The starting design was a 112-residue nanobody that sat against the β-strands of an FMN-binding domain-containing protein from Gammaproteobacteria, touching it with all three CDR loops and part of the framework. Every structure and outcome here was computed, and none was checked by experiment.

Target sequence: MYLVRDDSGELNKIILPIRGYGLWSTLYGFMALESDGNTVAGLGFYEHAETPGLGGEVDNPSWKAIWPGKQVFREDQVAIQVLKGAVPAGSTEKQWQVDGLSGATLTTKGVDNLVRYWMGDQGFKPLLENLRRGEA

Starting nanobody: EVQLVESGGGLVQAGGSLRLSCVASGITDDTYLMAWYRQPPGNERDWVATIVVEDTFYADSVKGRFTVSRDNAKNTLYLQMNSLEPEDTATYYCWDFFYNIWGQGTLVTVSS

Here is the predicted structure of the unmutated complex.
């Protein structure tokens, strides 16, 4: 876990290394959070071997652009999920829902699994809770 | 306007060294997570190295030969490439995570 502070020393971003299986390869990347430890600032993968037009759409700028502003936790539990398809227009839970990768259902499930794992009890959740207690 | 501009590419003999630069303009505060990639002729773009805050990570093929560094005063990311091999021939790109932008690339050719 990497803490980025601004010039005044205040916490700006939290950067979390993440990894998991897609369809054909391991995805290596980062989840960036805002200083509240809950709001997504960005998600991206720097290394994978998913094929363009299948799982390679994890690199699609339009898909990556849907992550900022999403919420990871609800009532101290991992709530964010990547849906199989698009988030329904009428959803009351859009802040915890991310559109799936069009045409890449298995890679979409892989991303959902890795995000939920790394934000949960076996991942960064305990460290994020400690950070909130120290920053609150 | 946020832009990344790579430079320092050229022709070098095997065993030689080269330093690439990536100048970030219009970015004031979000250069903490950046990476180098390369695209060999006729091939897909491959990850080379990542810098996150003060830590660096490298692809196995370049470990011990390549070093990433950053000069915050110049807003510049560097890639020092030593012990170059013909397989290192590629166009090298830098990438910024938060802006999700790429530079135009700089060509490195390693002759045997």
């Amino acid at each position: 876990m990497y803490l980025v502070r601004d010039d005044s020393g205040e916490l700006n971003k939290i950067i979390l290394p993440i990894r998991g299986y897609g369809l054909w390869s391991t995805l290596y990347g980062f989840m960036a959070l805002e200083s509240d430890g809950n709001t997504v600032a960005g998600l991206g993968f720097y290394e994978h071997a998913e094929t363009p037009g299948l799982g390679g759409e994890v690199d699609n700028p339009s898909w990556k652009a849907i992550w900022p502003g999403k919420q990871v936790f609800r009532e101290d539990q991992v709530a964010i999920q990547v849906l199989k398809g698009a988030v329904p227009a009428g959803s009351t839970e859009k802040q915890w829902q991310v559109d799936g990768l069009s045409g890449a259902t298995l890679t979409t499930k892989g991303v959902d699994n890795l995000v939920r794992y790394w934000m949960g009890d076996q991942g960064f959740k305990p460290l994020l809770e400690n950070l909130r207690r120290g920053e609150a | 306007e946020v832009q990344l501009v790579e430079s320092g590419g050229g022709l070098v003999q095997a065993g030689g060294s080269l330093r690439l630069s990536c100048v970030a303009s219009g970015i004031t505060d979000d250069t903490y997570l950046m990476a180098w990639y390369r695209q060999p002729p006729g091939n897909e773009r491959d990850w080379v190295a990542t810098i996150v805050v003060e830590d660096t990570f490298y692809a196995d093929s370049v470990k011990g030969r390549f070093t990433v560094s950053r000069d915050n005063a110049k807003n510049t990311l560097y890639l020092q490439m030593n012990s170059l091999e013909p397989e290192d021939t590629a166009t090298y790109y830098c990438w910024d995570f938060f802006y999700n932008i790429w530079g135009q690339g700089t060509l490195v050719t390693v002759s045997s």

Numbering runs sequentially along each chain, with no antibody scheme applied. In CDR1, Tyr32 lay on the target's Val4, and Leu33 on its Ile15 and Phe30. From CDR2, Val52, Val53 and Asp55 gathered around the target's Tyr2, with Asp55 hydrogen-bonded to it and Val52 also reaching Ile15 and Phe30. In CDR3, Phe97 covered the target's Phe30, Gly42, Leu43 and Gly44, Phe98 met its Lys13, Ile15 and Ala32, and Asn100 hydrogen-bonded to its helical Lys64. Framework Tyr37 hydrogen-bonded to the backbone of the target's Tyr46, while Trp47 rested against Tyr46 and Glu47.

The first variant put phenylalanine in place of the nanobody's Leu33: predicted binding fell far below that of the starting design. The ring met the same target residues, Ile15 and Phe30, and a few contacts appeared elsewhere, but Tyr37 lost its hydrogen bond and Phe97 came away from the target's Phe30 and Gly44. The extra bulk probably disturbed the seating of its neighbours.

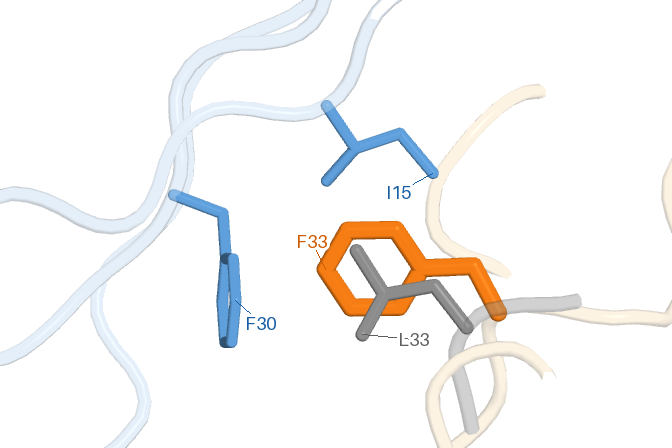
Phenylalanine in place of Leu33 beside Ile15 and Phe30, with the old side chain gray, the new one orange and target residues blue. These views use one predicted model apiece and draw its polar contacts as dashes; only those that persist from model to model count as bonds in the text.

With valine in place of Phe57 in CDR2, the nanobody was predicted to roughly match the starting design, which remained the current lead. Phenylalanine had only grazed the target's Tyr2 and valine made no lasting contact, so there was apparently little to lose.

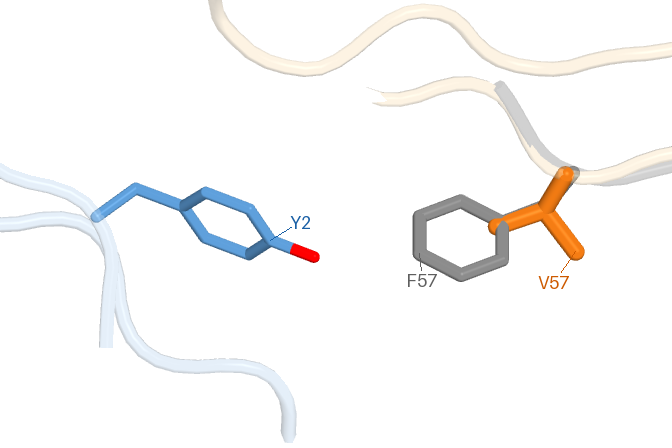
Valine in place of Phe57, with the target's Tyr2.

The variant with aspartate in place of Asn100 gained predicted affinity and became the current lead. The neutral amide's hydrogen bond to the target's Lys64 gave way to a salt bridge. Aspartate is nearly the same shape as asparagine, so it likely added charge attraction without demanding more room.

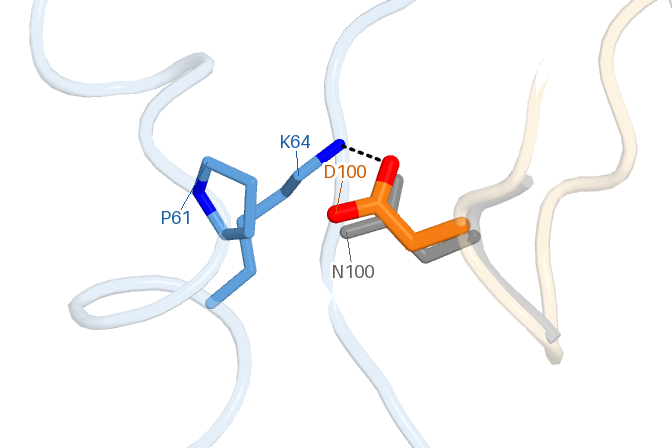
Aspartate in place of Asn100, with the target's Pro61 and Lys64.

With valine in place of Phe97, modelled recognition of the target was far poorer, and no reliable pose emerged. The ring had covered the target's Phe30 and the strand from Gly42 to Gly44. Glycines leave a strand's backbone exposed for a flat ring to lie on, and a short, branched valine presumably could not span that surface.

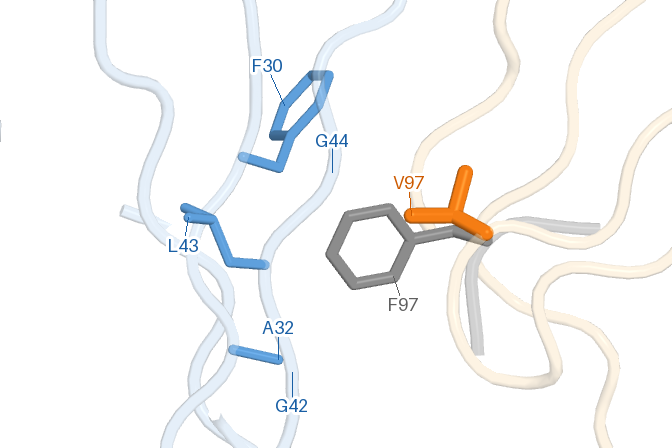
Valine in place of Phe97, with the target's Phe30, Ala32, Gly42, Leu43 and Gly44.

The form with tyrosine in place of Val53 was predicted to grip the target less tightly than the current lead. Valine had touched only the target's Tyr2, whereas tyrosine also reached Leu3 and Val4 and hydrogen-bonded to the Leu3 backbone. Those added contacts did not explain the decline.

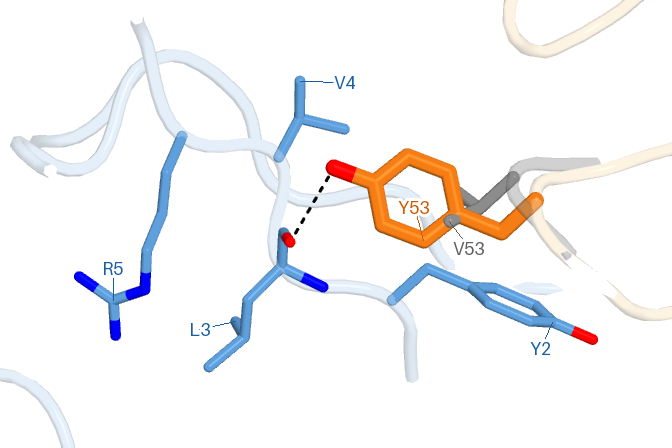
Tyrosine in place of Val53, with the target's Tyr2, Leu3, Val4 and Arg5.

Proline in place of Tyr32 came next: predicted binding rose, and this variant became the current lead, with Asp100 retained. Proline kept the contact with the target's Val4 and added Ile15, while Phe97 picked up the target's Ala32. A compact nonpolar ring suits these aliphatic side chains, and it may also have stiffened CDR1.

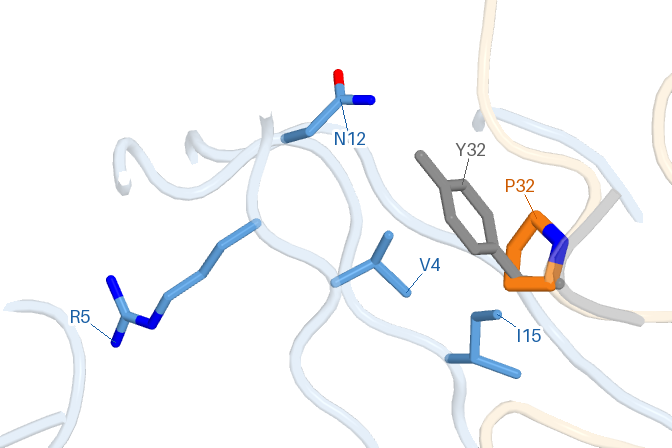
Proline in place of Tyr32, with the target's Val4, Arg5, Asn12 and Ile15.

With tyrosine in place of Leu33 and glutamine in place of Thr50, the current lead was predicted to remain much the better binder. The variant found no convincing pose. Both original residues had lain on the target's Phe30, and Leu33 on Ile15 too, so larger side chains with polar ends may have crowded a hydrophobic spot. The blame could not be divided, although an aromatic at 33 had already fared badly.

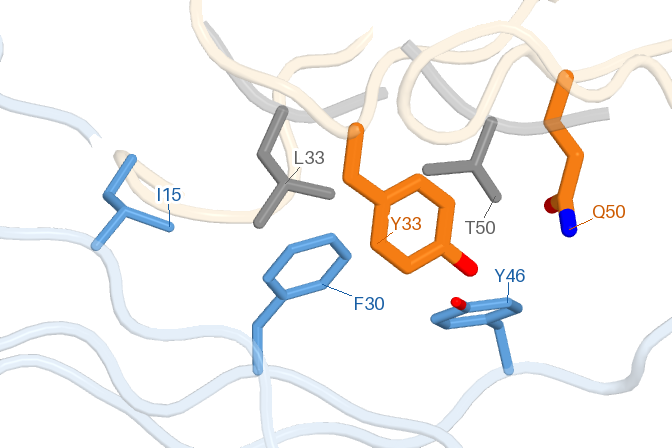
Tyrosine in place of Leu33 and glutamine in place of Thr50, with the target's Ile15, Phe30 and Tyr46.

The variant with glycine in place of Pro32 lost a great deal of predicted affinity. Proline's contacts with the target's Val4 and Ile15 disappeared, and glycine made no steady ones. Proline's advantage over tyrosine was therefore unlikely to be smallness alone; its nonpolar surface, its rigidity or both seemed to matter.

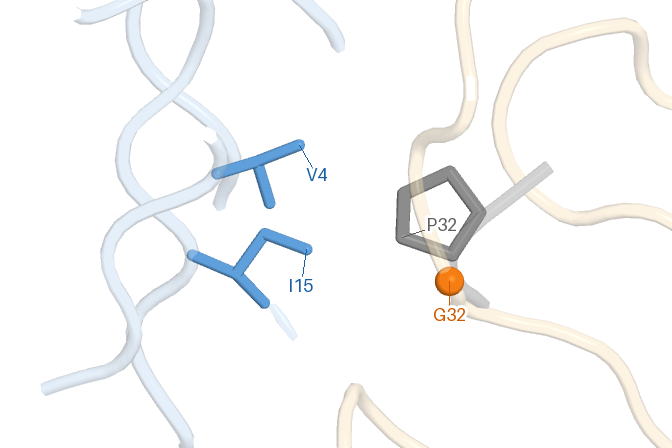
Glycine in place of Pro32, with the target's Val4 and Ile15.

With leucine in place of Phe97, predicted recognition was much poorer, and the complex could not be placed with confidence. Leucine is hydrophobic and longer than valine, yet it too failed to stand in for the ring over the target's Phe30, Ala32 and Gly42 to Gly44. That suggested a need for a broad, flat side chain.

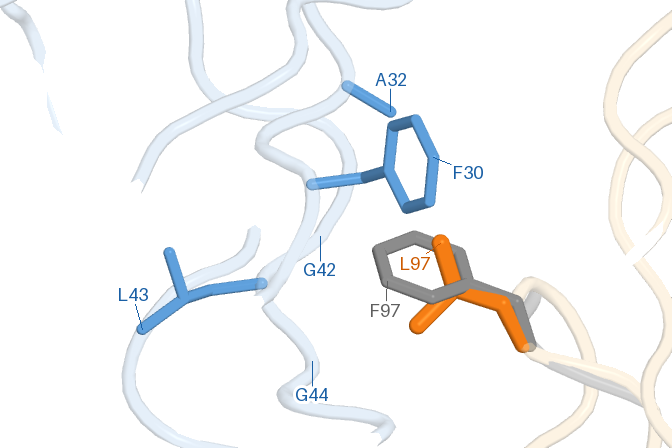
Leucine in place of Phe97, with the target's Phe30, Ala32, Gly42, Leu43 and Gly44.

The form with isoleucine in place of Leu33 and leucine in place of Phe57 was predicted to grip more tightly, and both substitutions joined Pro32 and Asp100 in the current lead. Ile33 kept the target's Ile15 and Phe30, while Leu57 settled against its Tyr46, where phenylalanine had merely brushed Tyr2 and Phe30. In CDR3, Phe98 exchanged the target's Ile15 for Ala41, and Phe97 let go of Ala32. A better aliphatic fit at either position could account for the gain, as neither substitution was tried alone.

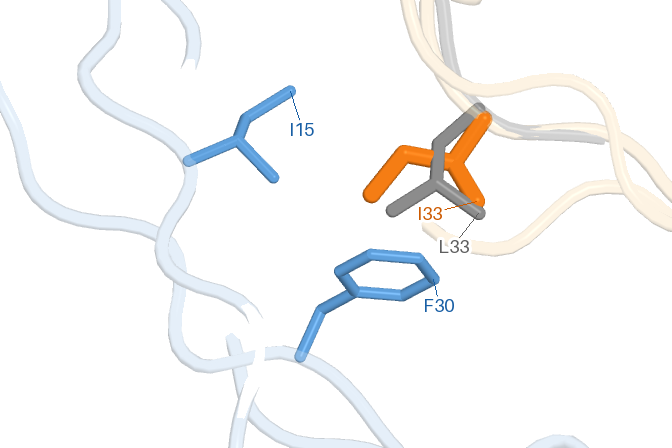
Isoleucine in place of Leu33, with the target's Ile15 and Phe30.

Then came lysine in place of Phe98: predicted binding dropped steeply. The ring had rested on the target's Lys13, Ala32 and Ala41, and lysine held no stable contact. The substitution removed nonpolar cover from two alanines and brought a positive charge near Lys13, both probably unfavourable.

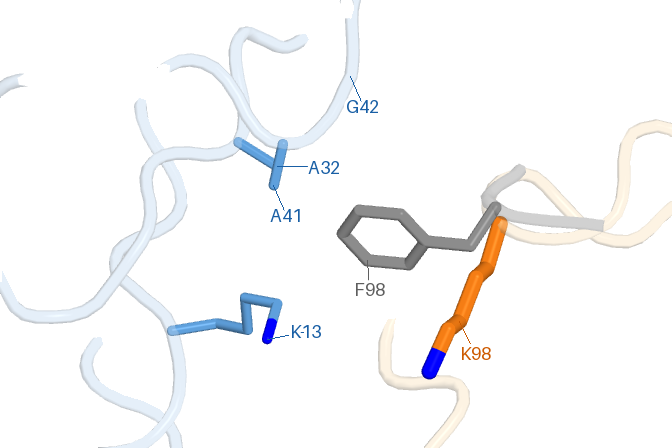
Lysine in place of Phe98, with the target's Lys13, Ala32, Ala41 and Gly42.

Given tyrosine in place of Val53 and glycine in place of Asp100, the nanobody was expected to fall far short of the current lead. No trustworthy pose remained. Val53 had touched the target's Tyr2, and Asp100 had paired with its Lys64. Tyrosine at 53 had already been a setback alone, and losing the salt bridge plausibly compounded it, though glycine was never tested separately.

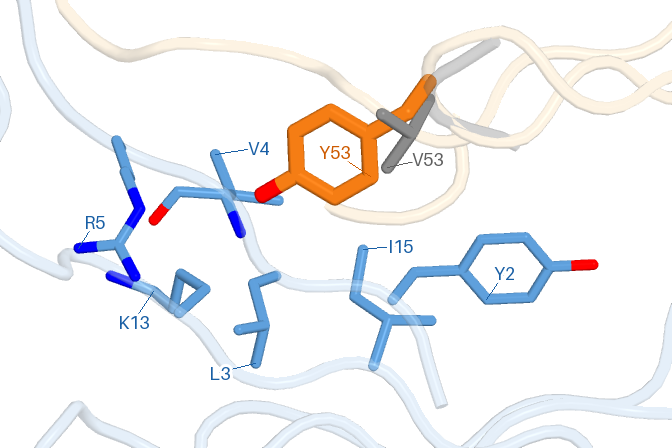
Tyrosine in place of Val53, laid onto the earlier design's pose, with the target's Tyr2, Leu3, Val4, Arg5, Lys13 and Ile15.

The variant with glutamate in place of Asp55 and leucine in place of Phe97 lost much of its predicted affinity. The longer acid still touched the target's Tyr2 but no longer hydrogen-bonded to it. Leucine kept the target's Phe30 and Gly44 but missed Gly42 and Leu43, and Thr50 and Phe98 each shed a contact, despite small additions elsewhere. Since leucine at 97 had been very damaging alone, glutamate's share was uncertain.

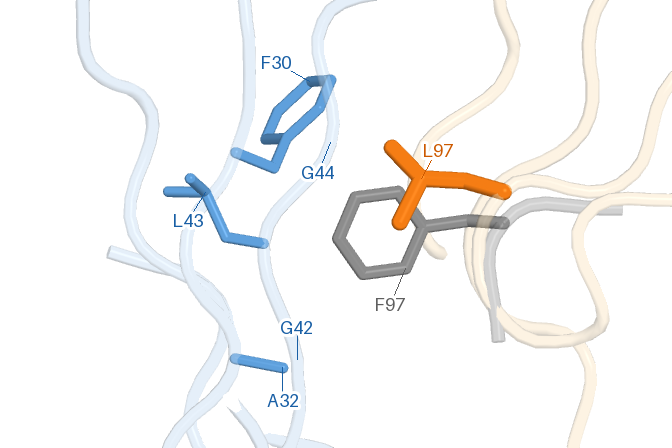
Leucine in place of Phe97, with the target's Phe30, Ala32, Gly42, Leu43 and Gly44.

With tyrosine in place of Pro32 and threonine in place of Val52, computed recognition was far poorer. Position 32 kept the target's Val4 but lost Ile15, position 52 kept Phe30 but lost Tyr2, and Phe98 left Ala41. Restoring tyrosine undid an earlier gain, and threonine put a hydroxyl where a methyl had been among aromatic rings, so both may have contributed.

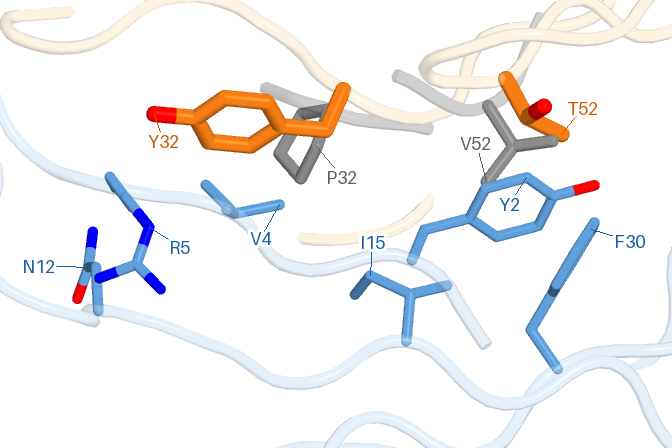
Tyrosine in place of Pro32 and threonine in place of Val52, with the target's Tyr2, Val4, Arg5, Asn12, Ile15 and Phe30.

The form with alanine in place of Val52 was modelled as gripping the target less tightly. Valine had bridged the target's Tyr2 and Phe30, while alanine reached only Phe30. The target's Ile15 also lost Pro32 and gained Phe98. The shorter side chain likely left the space between the two rings underfilled.

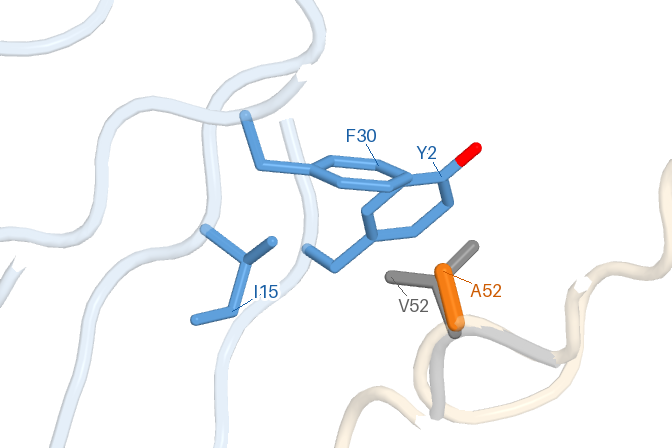
Alanine in place of Val52, with the target's Tyr2, Ile15 and Phe30.

Isoleucine in place of Asp55 was paired with glutamate in place of Phe97: predicted binding fell sharply. The nanobody adopted a different pose in which the two positions traded partners, with Ile55 on the target's Phe30 and Gly42 to Gly44, and Glu97 by Tyr2. This suggested that the patch favoured nonpolar cover over a carboxylate, although neither substitution was isolated.

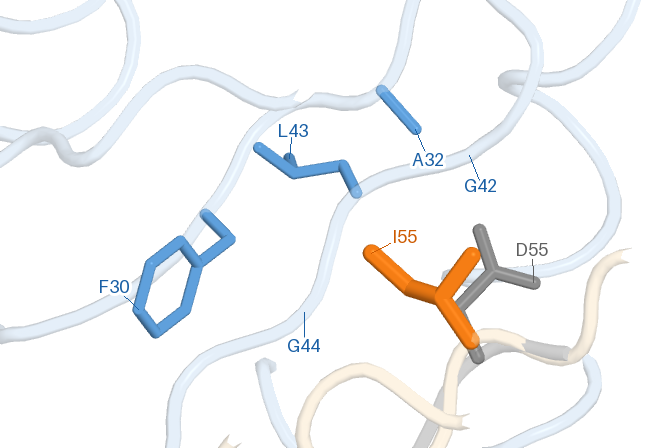
Isoleucine in place of Asp55, with the old binder laid onto the new pose, beside the target's Phe30, Ala32, Gly42, Leu43 and Gly44.

With methionine in place of Val52, the current lead was predicted to stay well ahead, by a large margin. The variant had no dependable pose. Methionine is nonpolar but long, and may not have fitted where valine sat against the target's Tyr2 and Phe30. Together with the alanine result, this pointed to a narrow size preference.

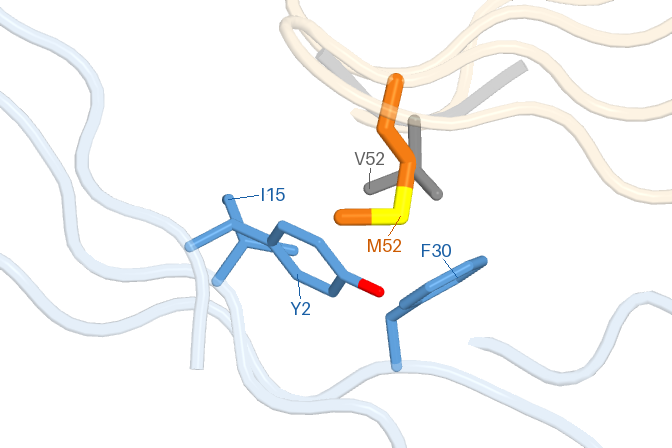
Methionine in place of Val52, with the target's Tyr2, Ile15 and Phe30.

The variant with glutamate in place of Thr50 suffered a large loss of predicted affinity, and its position on the target was unresolved. Threonine had lain against the target's Phe30, where a longer, charged side chain would probably be costly to bury. The earlier variant containing glutamine here was consistent with limited room.

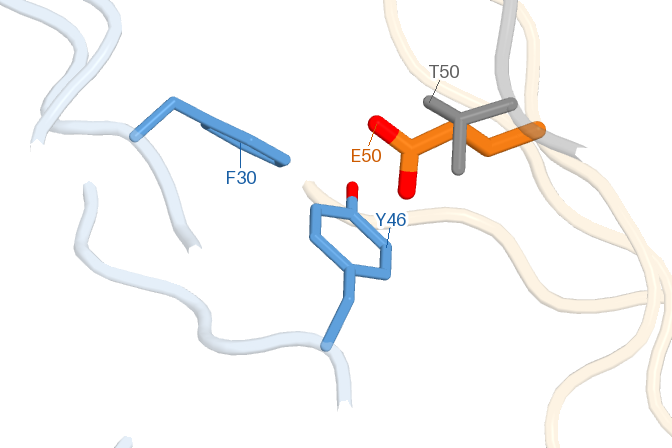
Glutamate in place of Thr50, with the target's Phe30 and Tyr46.

The best design overall carried Pro32, Ile33, Leu57 and Asp100. It was predicted to bind far better than the starting nanobody, and its interface was modelled with confidence.

Final nanobody: EVQLVESGGGLVQAGGSLRLSCVASGITDDTPIMAWYRQPPGNERDWVATIVVEDTLYADSVKGRFTVSRDNAKNTLYLQMNSLEPEDTATYYCWDFFYDIWGQGTLVTVSS

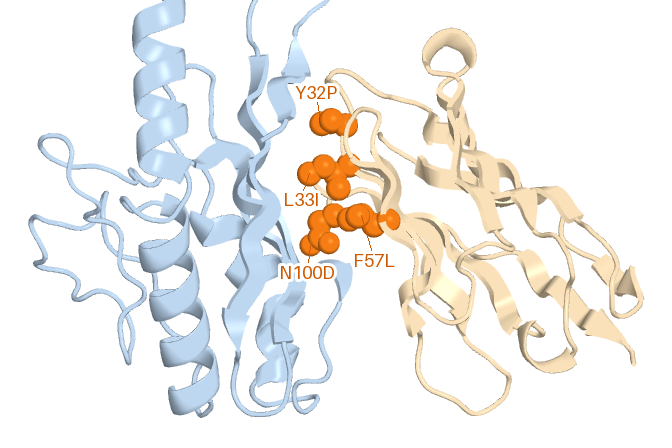
The whole final complex, with the target pale blue, the nanobody pale orange and the side chains that differ from the start as orange spheres.

The predictions favoured close-fitting, largely nonpolar cover of the target's strands, centred on Phe30. On the nanobody, that meant phenylalanine at 97 over the glycine-rich stretch, and another at 98 against the target's Lys13, Ala32 and Ala41. Around them, compact side chains did best: proline at 32 on the target's Val4 and Ile15, isoleucine or leucine at 33, threonine at 50, and valines at 52 and 53 by its Tyr2. Leu57, favoured together with Ile33, joined the unvaried Tyr37 and Trp47 at the target's Tyr46. Among polar contacts, the models preferred aspartate at 100 opposite the target's Lys64, and the best design kept Asp55 hydrogen-bonded to Tyr2.

The predictions argued against smaller aliphatics at 97, aromatics at 33 or 53, glycine at 32, and shrinking or lengthening Val52. They also disfavoured lysine at 98 and glutamate at 50, charges facing largely nonpolar surface. Extra contacts alone did not make a design better; the favoured side chains appeared to match the size and chemistry of the surface beneath them.